Scientist: The surface this antibody Fv covers on gas vesicle protein F (GvpF) from Haloferax mediterranei spans loops, strands and parts of helices, mixing charged and hydrophobic side chains.

The target is: MSDNLYTYGVIEQEDIELEIDGVAGAERVYTVDYRTLSAVVSDIDTTDPERTDEDVQVHNTVLQHVLEYDGGRTVVPMSFGMAFKNGRTLKGVMRGARRALRSALNDIEGTVELGVKIITSSEGGVSHDAIRADIGDRLSELSINETENDLFSDRLVVNKSYLVARDRRDDFDAAIDTIEEEYGDELTVQYTGPWAPYNFVDIHIGADQQRGR

The starting heavy and light chains are: VH: EVQLVESGGGLVKPGGSLRLSCAASGFTFSKYAMHWVRQTPEKRLEWVATISSSGSYTYFPDSVKGRFTISRDNAKNSLYLQMNSLRAEDTAVYYCARHTYYDMWKEHRAFDVWGQGTTVTVSS VL: DIVMTQTPLSLSVTPGQPASISCKSSQRLLQSYNEQYLNWYLQKPGQSPQLLIYYWSKRASGVPDRFSGSGSGTDFTLKISRVEAEDVGVYYCMQATHRPYTFGGGTKVEIK

A model of the two together, with the target as the first chain:
Amino acid sequence: MSDNLYTYGVIEQEDIELEIDGVAGAERVYTVDYRTLSAVVSDIDTTDPERTDEDVQVHNTVLQHVLEYDGGRTVVPMSFGMAFKNGRTLKGVMRGARRALRSALNDIEGTVELGVKIITSSEGGVSHDAIRADIGDRLSELSINETENDLFSDRLVVNKSYLVARDRRDDFDAAIDTIEEEYGDELTVQYTGPWAPYNFVDIHIGADQQRGR
Amino acid sequence: EVQLVESGGGLVKPGGSLRLSCAASGFTFSKYAMHWVRQTPEKRLEWVATISSSGSYTYFPDSVKGRFTISRDNAKNSLYLQMNSLRAEDTAVYYCARHTYYDMWKEHRAFDVWGQGTTVTVSS
Amino acid sequence: DIVMTQTPLSLSVTPGQPASISCKSSQRLLQSYNEQYLNWYLQKPGQSPQLLIYYWSKRASGVPDRFSGSGSGTDFTLKISRVEAEDVGVYYCMQATHRPYTFGGGTKVEIK
Repeated sequence: MSDNLYTYGVIEQEDIELEIDGVAGAERVYTVDYRTLSAVVSDIDTTDPERTDEDVQVHNTVLQHVLEYDGGRTVVPMSFGMAFKNGRTLKGVMRGARRALRSALNDIEGTVELGVKIITSSEGGVSHDAIRADIGDRLSELSINETENDLFSDRLVVNKSYLVARDRRDDFDAAIDTIEEEYGDELTVQYTGPWAPYNFVDIHIGADQQRGR
Repeated sequence: EVQLVESGGGLVKPGGSLRLSCAASGFTFSKYAMHWVRQTPEKRLEWVATISSSGSYTYFPDSVKGRFTISRDNAKNSLYLQMNSLRAEDTAVYYCARHTYYDMWKEHRAFDVWGQGTTVTVSS
Repeated sequence: DIVMTQTPLSLSVTPGQPASISCKSSQRLLQSYNEQYLNWYLQKPGQSPQLLIYYWSKRASGVPDRFSGSGSGTDFTLKISRVEAEDVGVYYCMQATHRPYTFGGGTKVEIK
């Protein structure tokens, strides 16, 4: 019935087909090519998908799977809800955004995003500043770039996203393990990823292009 | 029961200074990040400042950074905004606002309790 | 700075009829894992703002289920399924994904 395509992200041209859960109950995720690029898509019955917590999680899980599948690749993630009425419309949008998509792929080539939250067992103080500086220095040294999220509680001493080269990922994992060993019960670490680098791409395929789908 | 009451507003000349206070009651003040938000005469809402629950982290938009300072005294359940080098465009009703309860593993960035506001007029 | 654009600027509604308010951001409200911190506030006449919807779709405590929020990326909507007299006021959206946190210009809702 419908030729609509829900879009998860963009990769270097590659034929991928995966039998995994997709947004809105899709059971297959695959690629649609445009020149040197491929859009990662699934079939959908609308161009205006409802945003739910469940489908946002599915969207992110698909991206994570593509990021790591068969040796991994560079993935430019799209925001939730980018759906197009057919492959021709999708390719038209990719053509209009080709320079921006190519630049994003180049900027994040061979990288993943890792999330780190660290919570102390005690309220602020001198030890929190020293802990924050120590951990910050150790993790920043292993990353290409970082972003800091807003801190609303003083017990949250690290709330950062890190852009990390794939070949430095084991070093980063080891640093997290070492931090957990050194601080013991004084800290609780939430370490997440790998993710497609949401916080390290600046893609403005935004309001105007979504309306044109 | 949960209440925020601002005070300290008034008329001040450009270049002057003013200190706003916000008295909190009915909740454990020290567990919440706090904000200042202003409403211009045109009824536009503008975020002005944020302070973390114990005061270690503060954030400001560029329009007031370097001129405004936010602080809190958790023993007195009080939030403050020190405003220096005031300009005509700082004329507004100033509200203090409570950040939604912060679950450090899941963020909700909203202002769930607002005070009644205190009026600041910057005029020659 | 992210500009939040609300439409319409004002709305006159017959009691019991639905209302819909649009809020559009000048860039995607993207953060890690597609998080979007988009909120809605109501300022009733003579009162300070009150939280209606947070995290784009969650109702604040005590807010009737006739209020619902939706949207993704840059386009967000507040719907009131059946407008009541107590719903009169100015509605503001706010994004808290990227500093500086910014509000929409407001939509005034009146009863005919």

Colleague: Every structure here is predicted, and effects on binding are judged from those computed interfaces, not measured. Numbering is sequential along each chain, with no antibody scheme. I call binder residues heavy or light, and the rest belong to the target.

Scientist: What does heavy Y57D do?

Colleague: It is predicted to weaken binding. In CDR-H2, the tyrosine rests against target R132 and L151 and hydrogen-bonds to R132 and the L156 backbone. The aspartate design has no reliable placement, so I can only infer that the ring's reach is missed. The starting design stays as the template, the best so far on which edits are made.

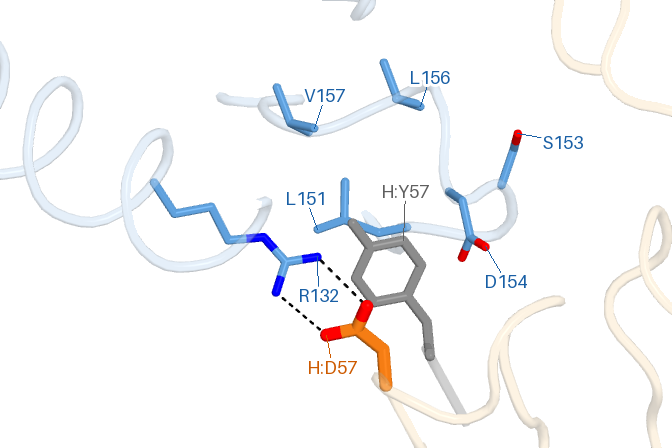
Heavy Y57D is shown near target R132, L151 and L156, with the old side chain gray, the new one orange and target residues blue. The close-ups each come from a single predicted structure, whose polar contacts are dashed; only those that persist from model to model count as bonds in the text.

Scientist: And light Q31F, in CDR-L1?

Colleague: Predicted affinity is about the same. Glutamine's hydrogen bond to target N149 gives way to ring contacts with R51, V56, H59, S79, F80 and Y198. Meanwhile heavy S52 and S56 lose bonds to target D154, which may offset the gains. The template is unchanged.

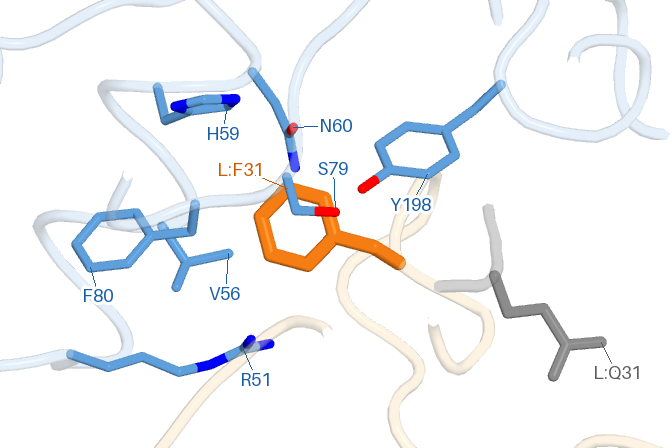
Light Q31F is shown with target R51, V56, F80 and Y198.

Scientist: What about light Q31Y?

Colleague: That design scores above the template and replaces it. Tyrosine lies against target N149, which glutamine hydrogen-bonds to, and heavy R109 gains a bond to that residue. Since phenylalanine brings no gain, the hydroxyl or the ring's different placement may matter more than aromatic bulk.

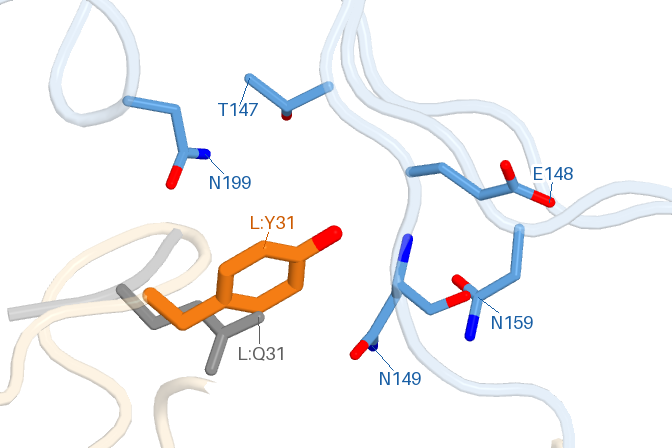
Light Q31Y appears with target E148, N149 and N159.

Scientist: How does heavy M104H/light R28L fare?

Colleague: It is predicted to bind worse, so neither edit stays. In CDR-H3, methionine touches target I119, S153, R155 and L156, with a backbone bond to K117, while the more polar histidine keeps only I119. In CDR-L1, arginine's bonds to the backbone of target Y198 and V201 give way to leucine contacts with S79, I203 and A207. The binder also shifts, and I cannot separate the two effects.

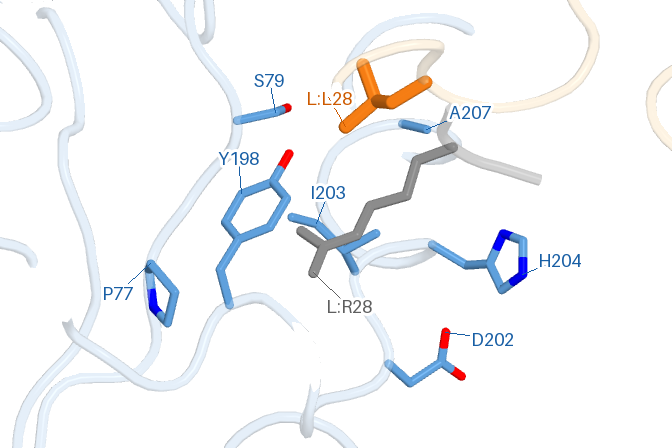
Light R28L is drawn with target S79, Y198, I203 and A207.

Scientist: And heavy Y59M/light N34H?

Colleague: Predicted affinity is lower, and the template stands. Methionine in CDR-H2 touches target D150 and F152 but lacks tyrosine's bond to the L151 backbone. Histidine in CDR-L1 keeps the backbone bond to target R51 and meets V56, but loses asparagine's bonds to N60, Y198 and the F80 backbone. Either loss of polar contacts could contribute, as could the accompanying shift in pose.

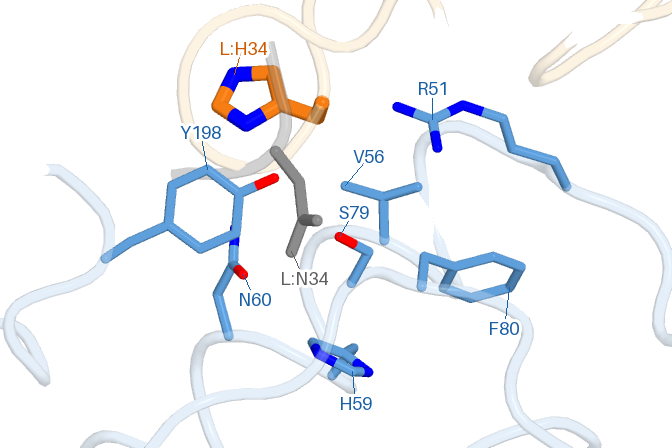
Light N34H is shown among target R51, V56, N60, F80 and Y198.

Scientist: What happens with heavy M104F/light L30D?

Colleague: The pair is predicted to strengthen binding, and both edits join the template. Phenylalanine keeps methionine's contacts, including hydrophobic target I119 and L156. In CDR-L1, leucine simply leans on target S79, whereas aspartate hydrogen-bonds to it and forms a salt bridge with R51. A more rigid hydrophobic group and a complementary charge are both plausible benefits, but neither is isolated.

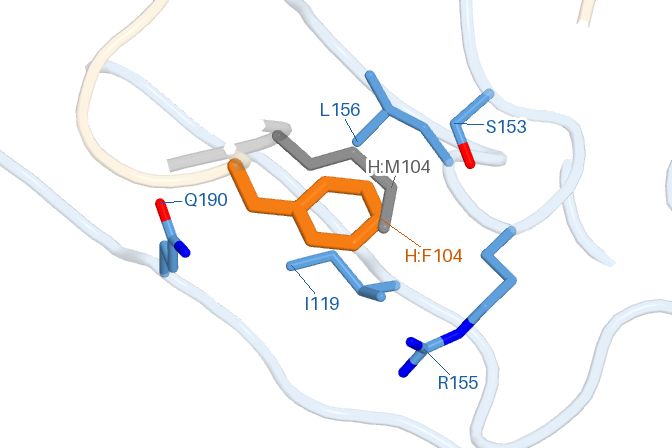
Heavy M104F appears beside target I119, S153, R155 and L156.

Scientist: What about light Y101M, in CDR-L3?

Colleague: It scores below the template and is dropped. Tyrosine hydrogen-bonds to target D150, while methionine finds no lasting contact. It has no hydroxyl to offer the carboxylate, which may explain part of the loss, though bonds around target D154 also rearrange.

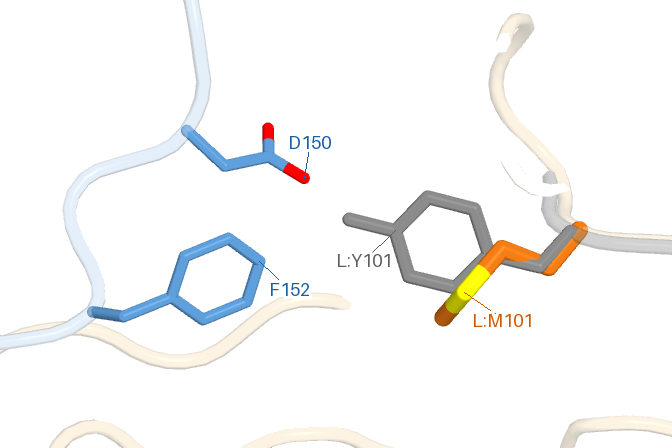
Light Y101M is drawn with target D150 and F152.

Scientist: And heavy S54N, in CDR-H2?

Colleague: It scores level with the template, so serine stays. Both residues touch target D154 and bond to it through their backbone. Asparagine loses serine's hydrogen bond to target E123, with little apparent net cost.

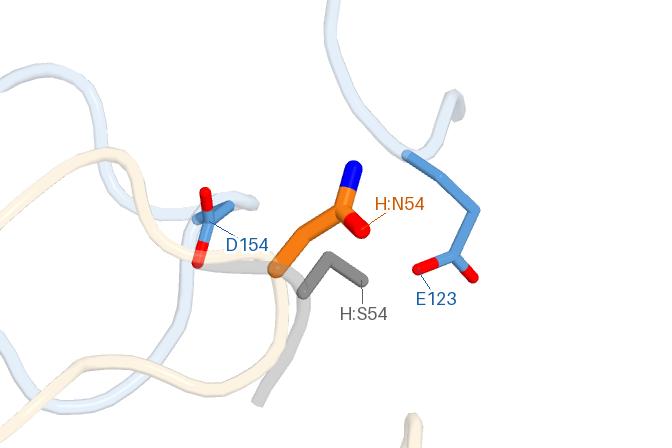
Heavy S54N is shown with target E123 and D154.

Scientist: How does heavy A33Q/light D30L do?

Colleague: By the model, it is far less likely to bind, and the template is kept. There, the small CDR-H1 alanine sits against target F152 and light D30 pairs with target R51. The edited complex is too uncertain to read contacts from. Glutamine may crowd F152, and leucine cannot form the salt bridge, but their shares are unknown.

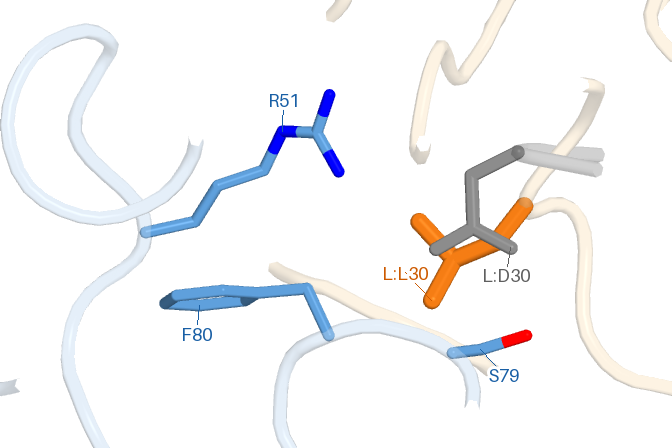
Light D30L appears with target R51, S79 and F80.

Scientist: And heavy H99F/light D30L?

Colleague: Predicted affinity is far lower, so neither is carried forward. Phenylalanine in CDR-H3 touches target F152, as histidine does. Leucine rests on target S79 and Y198, giving up the R51 salt bridge and S79 hydrogen bond. Both designs with this edit fall sharply, which suggests the aspartate matters. Still, earlier templates carry that leucine, and each design also alters a neighbour of F152.

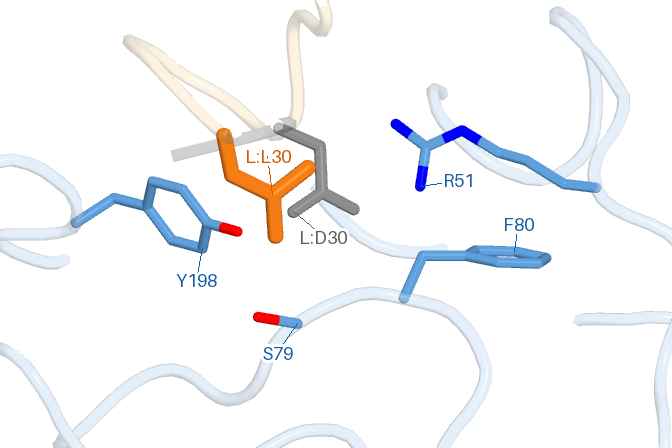
Light D30L is drawn with target R51, S79, F80 and Y198.

Scientist: What does heavy S54G do?

Colleague: It is predicted to bind better and becomes the template. Glycine keeps the backbone bond to target D154 while giving up serine's packing there and its bond to E123. With asparagine neutral, I infer that this turn benefits more from backbone freedom than from a polar side chain. The local contacts alone do not explain the gain.

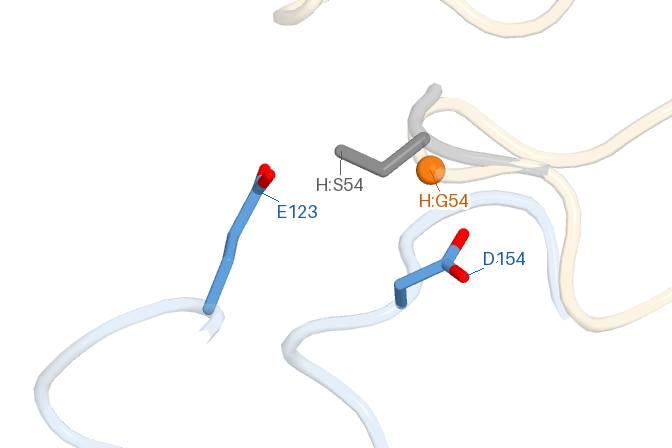
Heavy S54G appears beside target E123 and D154.

Scientist: What about light Y101H?

Colleague: Predicted binding is essentially unchanged, and tyrosine stays. Histidine only grazes target D150, where tyrosine makes a hydrogen bond, so that bond is not indispensable. New bonds from light Y31 to target D202 and H204 may compensate, or a polar ring may suit the position better than methionine does.

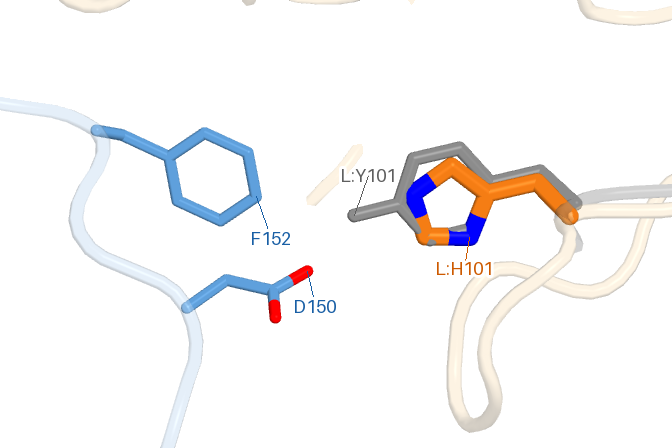
Light Y101H is shown with target D150 and F152.

Scientist: And heavy R109H, in CDR-H3?

Colleague: This edit is predicted to weaken binding and is left out. Histidine retains the contact with target F152 but loses arginine's salt bridge to D150. Being shorter and mostly uncharged, it is probably a poorer partner for that acid.

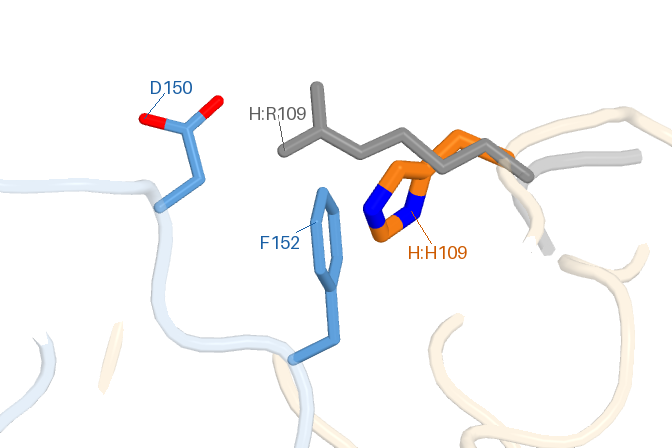
Heavy R109H is drawn beside target D150 and F152.

Scientist: How does light R28Q fare?

Colleague: It is about as likely to bind as the template, by the model, and is not adopted. Arginine bonds to target S79 and the F80 backbone but sits near the likewise positive R51. Glutamine bonds to target S79 and Q210. Relief of that repulsion may balance the contacts lost.

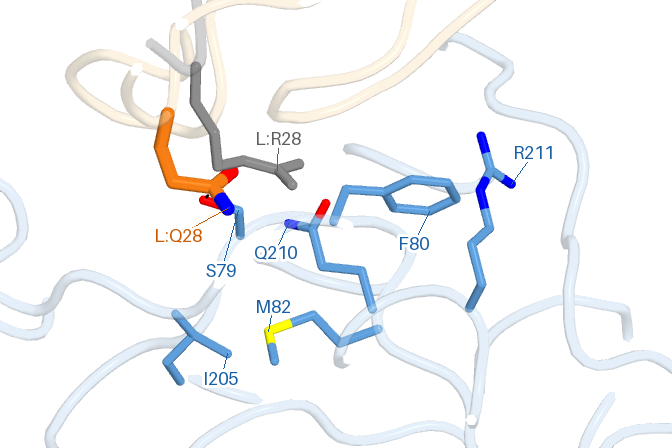
Light R28Q appears with target S79, F80 and Q210.

Scientist: Which design is best overall?

Colleague: The one carrying heavy S54G/M104F and light L30D/Q31Y scores far above the start, with a confidently predicted interface.

Its sequence is: VH: EVQLVESGGGLVKPGGSLRLSCAASGFTFSKYAMHWVRQTPEKRLEWVATISSGGSYTYFPDSVKGRFTISRDNAKNSLYLQMNSLRAEDTAVYYCARHTYYDFWKEHRAFDVWGQGTTVTVSS VL: DIVMTQTPLSLSVTPGQPASISCKSSQRLDYSYNEQYLNWYLQKPGQSPQLLIYYWSKRASGVPDRFSGSGSGTDFTLKISRVEAEDVGVYYCMQATHRPYTFGGGTKVEIK

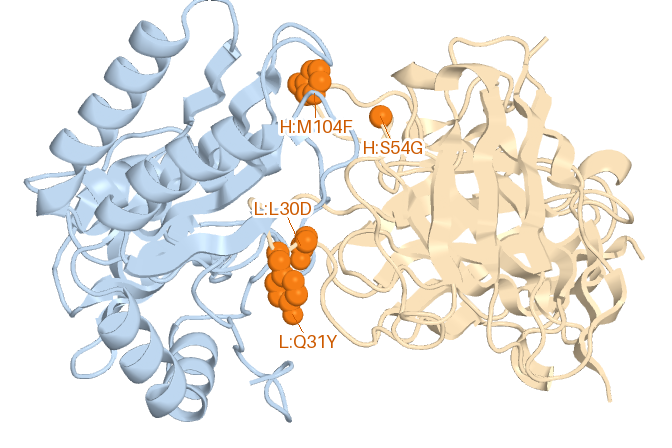
The whole final complex shows the target in pale blue and the binder in pale orange, with side chains that differ from the start as orange spheres.

Scientist: So what does this target want from a binder?

Colleague: The predictions favor a close fit around the target loop from D150 to L156. Heavy A33, H99 and Y102 surround target F152, while positive heavy R109 and light R99 meet target D150, with a polar ring at light 101 nearby. They favor glycine at heavy 54 in the turn holding target D154, tyrosine at heavy 57, and probably a large hydrophobic residue at heavy 104 against target I119 and L156.

In CDR-L1, they favor tyrosine at light 31 and, on the evidence of paired edits, an acid at light 30 facing target R51 and a hydrogen-bonding asparagine at light 34. They argue against aspartate at heavy 57, histidine at heavy 109, methionine at light 101 and, most strongly, enlarging the neighbours of target F152 while removing the acid that pairs with R51.